# Lab notebook: nanobody swaps against the Sm-like protein LSm3

## The starting design and how it sits

The target is LSm3, the U6 snRNA-associated Sm-like protein, from the fungus *Jimgerdemannia flammicorona*. The binder is a nanobody, a single antibody domain that reads its target mainly through three loops, CDR1 to CDR3. Both chains are numbered sequentially from their first residue, so the nanobody numbers do not follow an antibody scheme.

Target sequence: MSDVVPAPTTAVPAPAPETNAVEEPLDLVRLSLDERIYVKLRGDRELRGKLHAYDGHLNMVLGDVEETITVVDINEETYEEVIRTVKRNSEMLFVRGDGVILVSPPSRA

Starting nanobody sequence: DVQLQESGGGLVQAGGSLRLSCAASGSLLSFRSVGWWRQAPGKEREFVARINRAGKTYLADSVKGRFTISIDSAENTLALQMNRLKPEDTAVYYCFASDGFIYWGQGTQVTVSS

A model of the two together, with the target as the first chain:
């Protein structure tokens, strides 16, 4: 049965001290701390919010979050697909690392 | 190297009280934010309460007026006093400390029976 609660994080150290270079996915997240980021989640969910905190499993705490959910409806008469979006707002949101498809930080050189 | 250990969880009847404690290996007052999140079965982890470095406290609306968060600087422990508990408060409670990188405790179970 899958684990819905992450294992204790005591075995995962903080990111090593280093330059501003991005060598691992967590480096990109670390450099985005306190910035508004884009997060693509499983299930057609997208988040935009300020990155307050993260851990070694890509669990994240976001603030002032706008969530966009894509929903596909079907017209029962014509069987045409109708795509719409639903937006939700959260002051503080916990994001599980295992649900993250993509993290897009602010523009980088 | 920061280690966090929760204690004080257990079974309590609705309307009762429980006090959670979190012991830390490093100074809690040195972090930007320390506090508690909780996770009920089948739900996403939910914010409960935090204290910032200036000592200002923030509580989720669902617990405001019932829960109190505090730091004992002499003992270097974080506490969550939970009063007037409801079955909806049933969850695993996680202590956290963060300077951007977040450290979590192992969690302690709180079960509120009706």
């Amino acid at each position: 049965m899958s684990d819905v609660v992450p294992a204790p994080t005591t075995a995962v150290p903080a990111p090593a001290p280093e330059t501003n270079a991005v060598e691992e996915p967590l480096d990109l997240v670390r450099l985005s701390l306190d910035e508004r980021i884009y997060v693509k989640l499983r299930g057609d969910r997208e988040l935009r919010g300020k990155l307050h905190a993260y851990d070694g499993h890509l669990n994240m705490v976001l603030g002032d979050v706008e969530e966009t959910i894509t929903v596909v409806d079907i017209n029962e008469e014509t069987y045409e697909e109708v795509i719409r979006t639903v937006k939700r707002n959260s002051e503080m949101l916990f994001v599980r690392g295992d649900g993250v498809i993509l993290v897009s930080p602010p523009s980088r050189a | 190297d920061v280690q966090l250990q929760e204690s004080g969880g257990g079974l309590v009847q609705a309307g009762g009280s429980l006090r959670l404690s979190c012991a830390a290996s490093g100074s809690l007052l040195s972090f930007r934010s320390v506090g508690w999140w909780r996770q009920a079965p089948g739900k996403e982890r939910e914010f409960v309460a935090r204290i910032n470095r200036a000592g200002k406290t923030y509580l989720a609306d669902s617990v405001k007026g019932r829960f109190t968060i505090s730091i004992d600087s002499a003992e270097n422990t974080l506490a969550l006093q939970m009063n007037r508990l409801k079955p909806e408060d049933t969850a695993v409670y996680y202590c956290f400390a963060s300077d951007g990188f977040i450290y979590w405790g192992q969690g302690t179970q709180v079960t509120v029976s009706s």

All structures here are computed, and each swap's effect is inferred from how a structure prediction model rates the interface, not from a measurement. Whether any of these nanobodies really binds is unknown.

In the predicted complex, the nanobody lies against exposed strands of LSm3. Three consecutive CDR3 residues reach the target stretch Ala53, Tyr54, Asp55 and Gly56. Binder Gly100 makes a backbone-to-backbone hydrogen bond with target Tyr54. Binder Phe101 lies against target Ala14, Pro15, Tyr54, Asp55 and Gly56. Binder Ile102 covers target Ala53, Tyr54 and Asp55, and its backbone also hydrogen-bonds to the backbone of Tyr54.

Around this core, binder Arg32 in CDR1 forms a salt bridge with target Asp34, and binder Glu44 forms one with target Arg45. The framework residue Trp37 sits on a greasy patch of target Val61, Met92, Leu93 and Phe94. Binder Arg45 and Trp104 also rest on target Phe94, and Trp104 hydrogen-bonds to target Asp55.

This design is the first current lead. Each candidate below is compared with whichever design leads at that point.

## Candidate 1: G100Y

The swap puts a large aromatic side chain in the middle of CDR3. Gly100 has no side chain, and its contact is the backbone hydrogen bond with target Tyr54.

The candidate is strongly disfavored by the calculation, and the lead stays as it was. The model finds no reliable placement for Tyr100. A likely reason is bulk: the loop runs close to the target here, and a ring may not fit without disturbing the backbone.

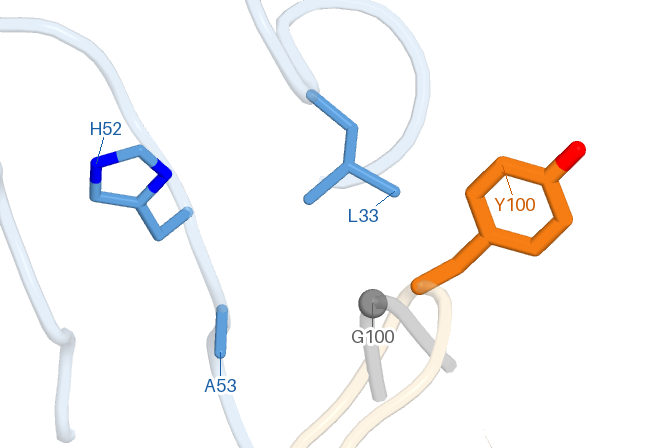
Close-up of G100Y laid onto the earlier design's pose, with the old side chain in gray, the new one in orange, and target Leu33, His52 and Ala53 in blue. Only one of the repeated predictions is pictured each time, with dashes for its possible hydrogen bonds; some don't hold up in repeat predictions, and the text doesn't count them.

## Candidate 2: G100F + I102L

Two CDR3 swaps come together. G100F adds an aromatic ring at the glycine that bonds to target Tyr54 through its backbone. I102L reshapes a greasy side chain lying on target Ala53, Tyr54 and Asp55, at a position that also has a backbone bond to Tyr54.

The calculation strongly disfavors the pair, so the lead is unchanged. Neither new residue gets a dependable position. Leucine is about as large and greasy as isoleucine, so the added ring at 100 is the more obvious suspect, but the pair does not separate the two effects.

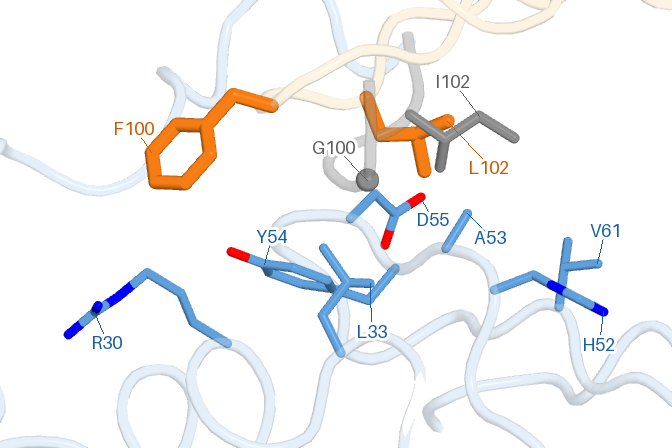
Close-up of G100F + I102L laid onto the earlier design's pose, with target Arg30, Leu33, His52, Ala53, Tyr54, Asp55 and Val61.

## Candidate 3: G100S + F101L

G100S adds only a small polar side chain at the backbone-bonding glycine. Next to it, F101L replaces an aromatic ring that lies on target Ala14, Pro15, Tyr54, Asp55 and Gly56 with a smaller, non-aromatic side chain.

This candidate too is strongly disfavored by the calculation and is not carried forward. The predicted positions of Ser100 and Leu101 are both uncertain. Loss of the broad ring at 101 may contribute, but the share owed to each swap is open at this point.

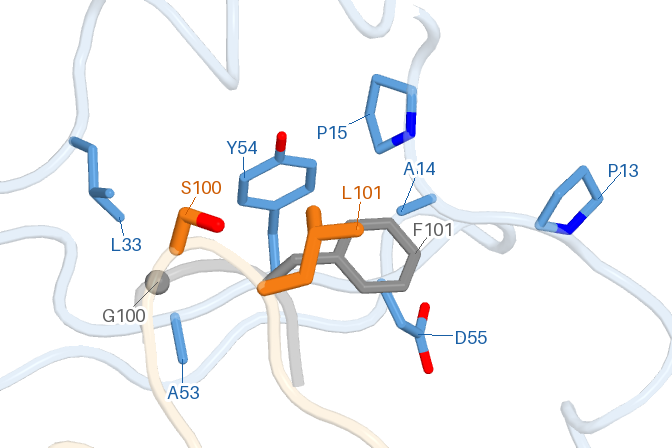
Close-up of F101L + G100S laid onto the earlier design's pose, with target Pro13, Ala14, Pro15, Leu33, Ala53, Tyr54 and Asp55.

## Candidate 4: D99E + G100Q

D99E lengthens an acidic side chain that has no lasting contact with the target. G100Q places a long polar side chain at the glycine whose backbone bonds to target Tyr54.

The calculation strongly disfavors this combination, and the lead holds. Neither Glu99 nor Gln100 can be placed with confidence. D99E keeps the negative charge and had no contact to lose, so the bulk added at 100 seems the likelier problem, though this pair cannot prove it.

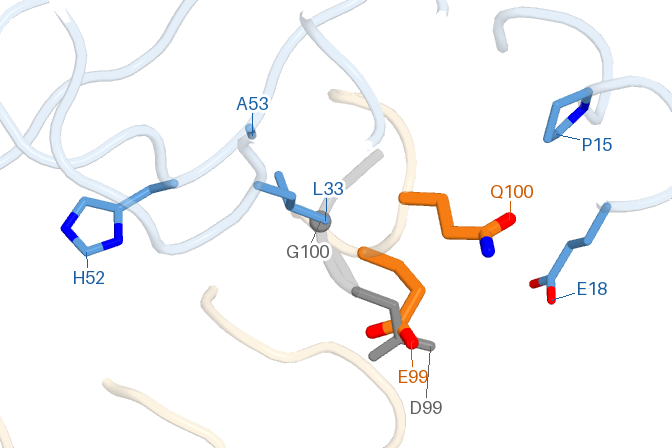
Close-up of G100Q + D99E, with target Pro15, Glu18, Leu33, His52 and Ala53.

## Candidate 5: F101L

Here the leucine at 101 is tried alone. Phe101 covers target Ala14, Pro15, Tyr54, Asp55 and Gly56.

The swap is disfavored by the calculation, plainly but less severely than when it came with G100S. The lead stays put. Leu101 has no trustworthy placement. Leucine offers less surface than phenylalanine and no aromatic face, which may weaken the cover over this stretch. The comparison with candidate 3 also suggests that even a serine at 100 carries a cost of its own.

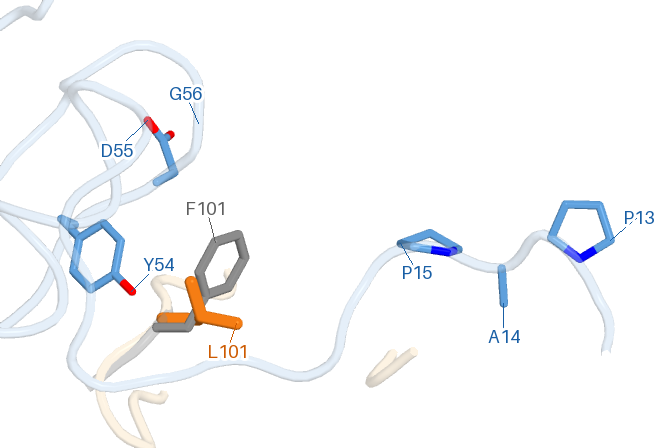
Close-up of F101L, with target Pro13, Ala14, Pro15, Tyr54, Asp55 and Gly56.

## Candidate 6: S98T + F101Y

S98T adds a methyl group to a residue that only grazes target Ala53. F101Y keeps the aromatic ring over target Ala14, Pro15, Tyr54, Asp55 and Gly56 and adds a hydroxyl.

The pair is favored by the calculation and becomes the current lead. Thr98 now rests on target Ala53. Tyr101 lies on target Tyr54 and Asp55, and its side chain hydrogen-bonds to the backbone of Gly56, while the contacts with Ala14 and Pro15 are gone.

The whole pose also shifts. Binder Arg32 gains a hydrogen bond to the backbone of target His52, Arg50 reaches target Met92, and Phe96 reaches target Val61. The new hydroxyl's polar contact may help, but the two swaps and the shift cannot be credited separately.

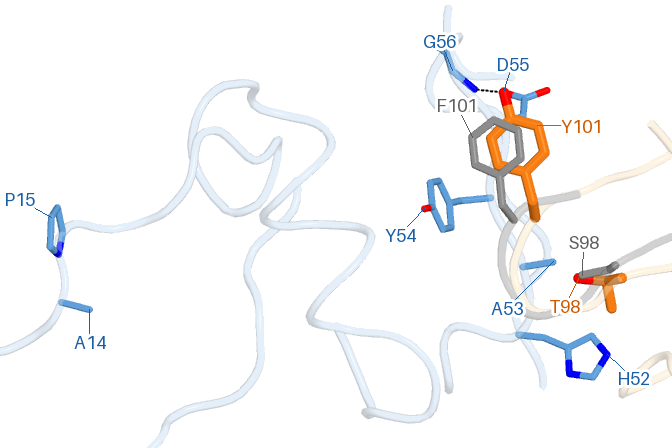
Close-up of F101Y + S98T, with target Ala14, Pro15, His52, Ala53, Tyr54, Asp55 and Gly56.

## Candidate 7: S33L

Ser33, in CDR1, hydrogen-bonds to target His52. The swap replaces this small polar residue with a larger greasy one.

The calculation neither favors nor disfavors it, and the lead is kept. Leu33 gives up the hydrogen bond but lies against the same histidine. One kind of contact may simply be making up for the other.

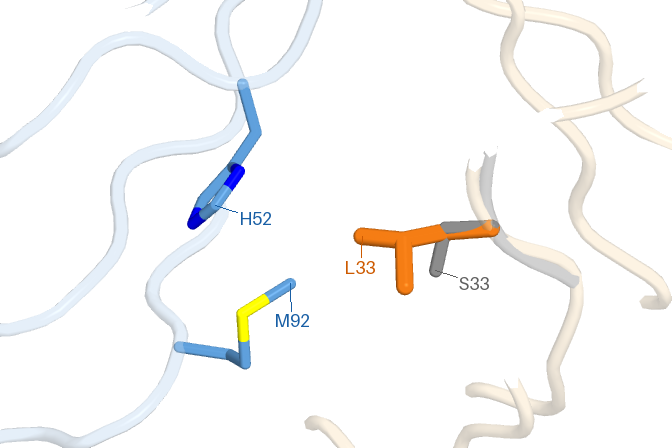
Close-up of S33L, with target His52 and Met92.

## Candidate 8: G100E

With Tyr101 and Thr98 now in the lead, position 100 is tried with a negatively charged side chain. Gly100 still contributes its backbone bond to target Tyr54.

The swap is strongly disfavored by the calculation, so glycine remains. Glu100 has no firm predicted position. As with the earlier replacements, added bulk at this tight point is a reasonable explanation.

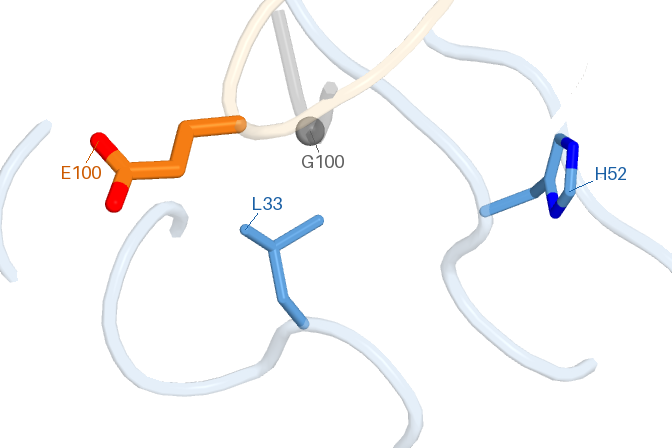
Close-up of G100E laid onto the earlier design's pose, with target Leu33 and His52.

## Candidate 9: Y101R + I102V

Y101R trades an aromatic residue for a long, positively charged one. Tyr101 touches target Tyr54 and Asp55 and bonds to the backbone of Gly56. I102V trims a side chain that, in the current pose, covers target Ala53, Tyr54, Asn59, Met60 and Val61.

Together they are strongly disfavored by the calculation, and the lead does not change. Neither residue settles into a credible position. Valine fills less space than isoleucine and arginine lacks the tyrosine ring, so either swap could be costly; the pair leaves this unresolved.

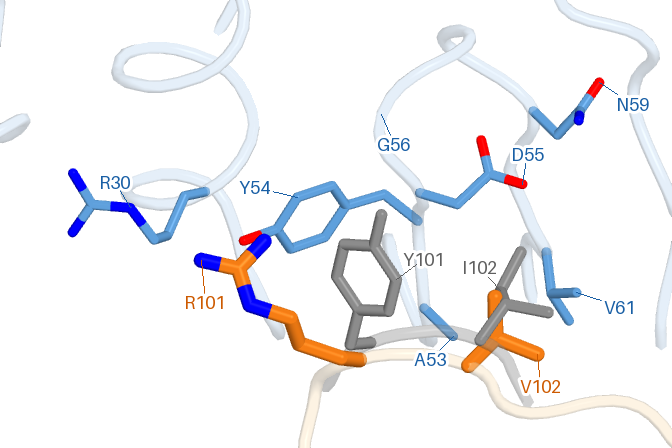
Close-up of I102V + Y101R laid onto the earlier design's pose, with target Arg30, Ala53, Tyr54, Asp55, Gly56, Asn59 and Val61.

## Candidate 10: R50V + I102T

R50V removes a long charged side chain in CDR2 that lies along target Met92. I102T puts a smaller, partly polar residue over target Ala53, Tyr54, Asn59, Met60 and Val61.

The calculation strongly disfavors the pair, which is set aside. No reliable contacts can be read for Val50 or Thr102. Threonine is a poorer match for a greasy contact than isoleucine, but R50V may share the blame.

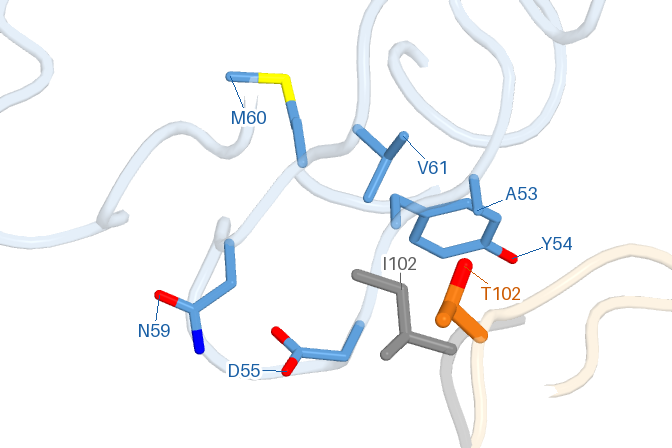
Close-up of I102T laid onto the earlier design's pose, with target Ala53, Tyr54, Asp55, Asn59, Met60 and Val61.

## Candidate 11: R32F

Arg32 forms a salt bridge with target Asp34 and a side-chain hydrogen bond to the backbone of target His52. The swap puts a neutral aromatic ring in its place.

It is disfavored by the calculation, and arginine stays in the lead. Phe32 makes no lasting contact with the target, and the pose shifts. Phenylalanine has no charge to pair with Asp34, which probably explains much of the loss.

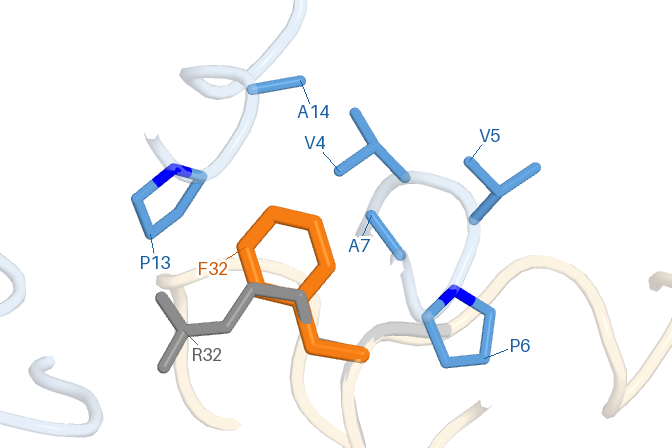
Close-up of R32F with the old binder laid onto the new pose, showing target Val4, Val5, Pro6, Ala7, Pro13 and Ala14.

## Candidate 12: S33T + Y101F

S33T adds a methyl group to the residue that hydrogen-bonds to target His52. Y101F removes the hydroxyl from the residue that touches target Tyr54 and Asp55 and bonds to the backbone of Gly56.

The combination is strongly disfavored by the calculation, and the lead remains. Thr33 loses its steady contact with the target. Phe101 still covers Tyr54, Asp55 and Gly56 but cannot make the side-chain hydrogen bond, and neighboring Ile102 loses touch with target Asn59. The lost polar contacts fit the direction of the result, though they do not clearly account for its size.

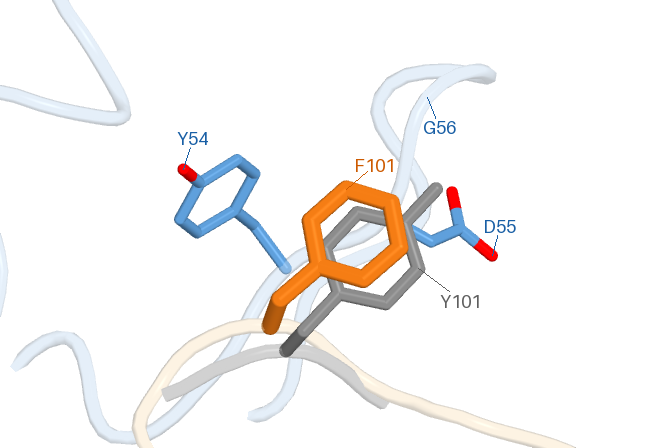
Close-up of Y101F, with target Tyr54, Asp55 and Gly56.

## Candidate 13: I102M

Ile102 lies over target Ala53, Tyr54, Asn59, Met60 and Val61, with its backbone bonded to that of Tyr54. Methionine is also greasy, but longer, unbranched and more flexible.

The swap is favored by the calculation, and Met102 joins the current lead. It keeps the backbone bond and the contacts with Ala53, Tyr54, Asn59 and Met60, gaining Asp55 and losing Val61. The flexible side chain may follow this surface more closely.

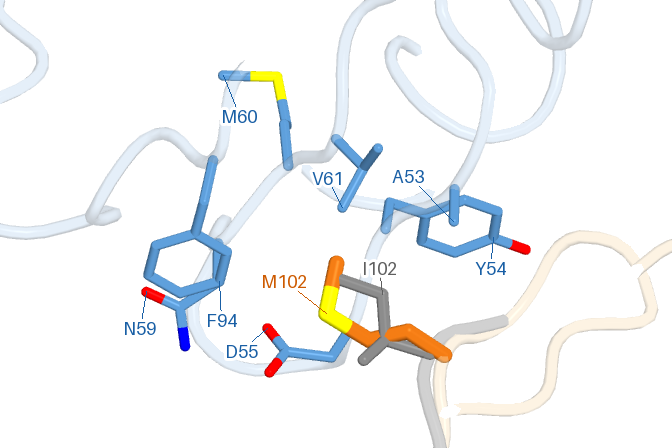
Close-up of I102M, with target Ala53, Tyr54, Asp55, Asn59, Met60, Val61 and Phe94.

## Candidate 14: L59A

Leu59, in CDR2, only skims target Glu91. The swap cuts it back to a methyl group.

By the calculation it is neither favored nor disfavored, and the lead keeps its leucine. Ala59 has the same marginal contact with Glu91, so little at the interface appears to depend on this side chain.

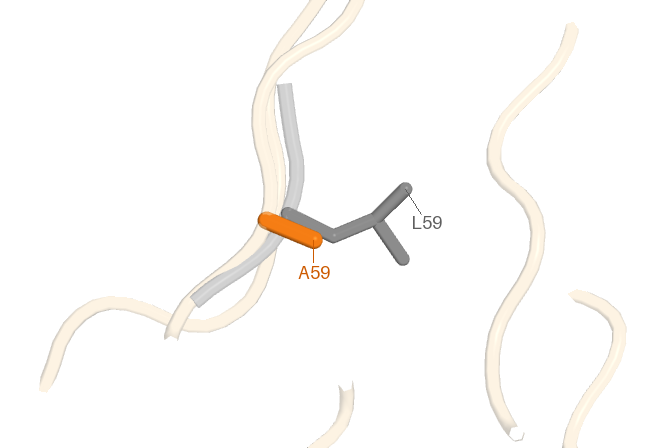
Close-up of L59A, where no target residue is close enough to be drawn.

## Candidate 15: Y58K + G100R

Y58K exchanges an aromatic residue at the edge of target Glu91 for a positively charged one. G100R places a long, positively charged side chain at the glycine bonded through its backbone to target Tyr54.

The pair is strongly disfavored by the calculation and goes no further. Arg100 does form a salt bridge with target Glu18 and lies on target Leu33, but the backbone bond to Tyr54 is lost. The pose shifts, and binder Arg50 leaves target Met92. Lys58 remains peripheral, brushing Glu91 and Met92. The new charge pair apparently does not repay the disruption.

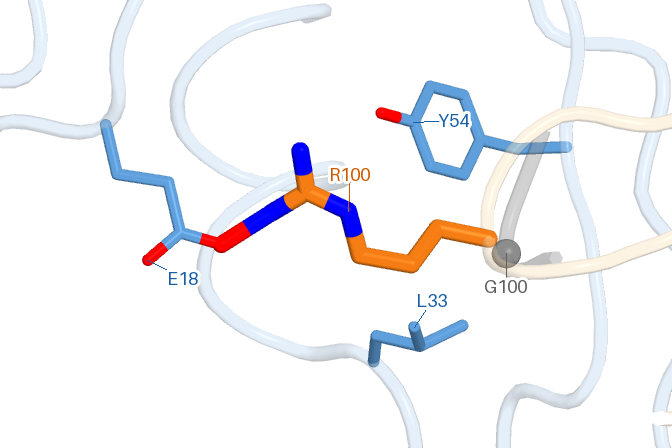
Close-up of G100R with the old binder laid onto the new pose, showing target Glu18, Leu33 and Tyr54.

## Candidate 16: Y101I

In the current lead, Tyr101 covers target Tyr54, Asp55 and Gly56, and its side chain bonds to the backbone of Gly56. Isoleucine is greasy but has neither ring nor hydroxyl.

The calculation rates the two about equally, and the lead keeps tyrosine. Ile101 touches only target Tyr54. The contacts alone do not explain why so little is lost.

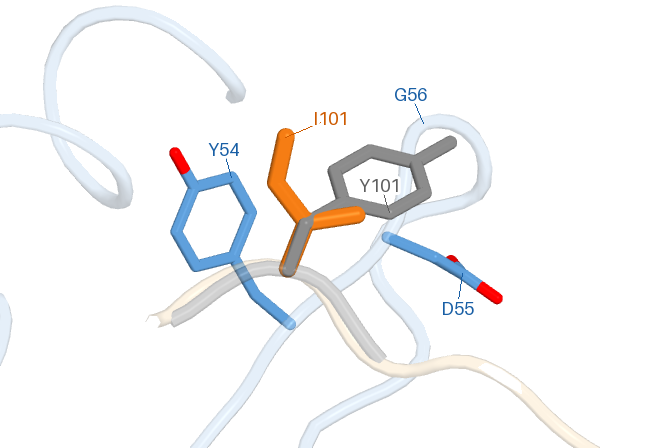
Close-up of Y101I, with target Tyr54, Asp55 and Gly56.

## The final design

The last lead is the best design overall. It differs from the start by S98T, F101Y and I102M, and it is strongly favored over the start by the calculation. Confidence in its predicted interface is only moderate.

Final nanobody sequence: DVQLQESGGGLVQAGGSLRLSCAASGSLLSFRSVGWWRQAPGKEREFVARINRAGKTYLADSVKGRFTISIDSAENTLALQMNRLKPEDTAVYYCFATDGYMYWGQGTQVTVSS

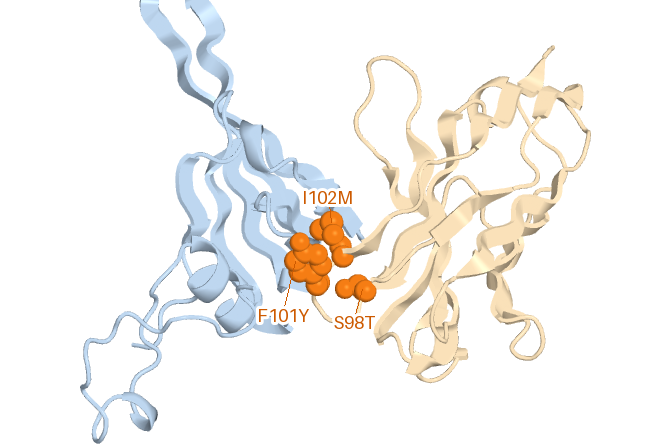
The whole final complex, with the target in pale blue, the binder in pale orange, and the side chains that differ from the start as orange spheres.

## What this target wants from a binder

The predictions favor a CDR3 that runs tightly along target Ala53 to Gly56. At binder position 100 they favor glycine: every candidate that replaces it is strongly disfavored, whether the new side chain is aromatic, polar or charged. Several of those candidates carried a second swap, but G100Y and G100E failed alone. Avoid side chains here, even ones that offer a new salt bridge.

Position 102 wants a sizable, flexible greasy side chain over target Ala53, Tyr54, Asn59 and Met60, and methionine is the best seen. Leucine, valine and threonine appear only in disfavored pairs, so their own effects remain uncertain.

Position 101 is harder to reduce to a rule. Tyrosine is in the best design, yet isoleucine is predicted to do about as well there. Leucine was worse than phenylalanine in the starting design, while arginine and the return to phenylalanine were tested only alongside other swaps. Threonine at 98 is a reasonable companion, but its benefit was never separated from that of Tyr101.

In CDR1, keep a positive charge at 32 to face target Asp34. Positions 33 and 59 look more forgiving, since S33L and L59A change little. The greasy patch around target Val61, Met92, Leu93 and Phe94 is covered mainly by framework residues, including Trp37, Arg45, Phe47 and Trp104. None of these was varied, so their importance is inferred from contacts alone.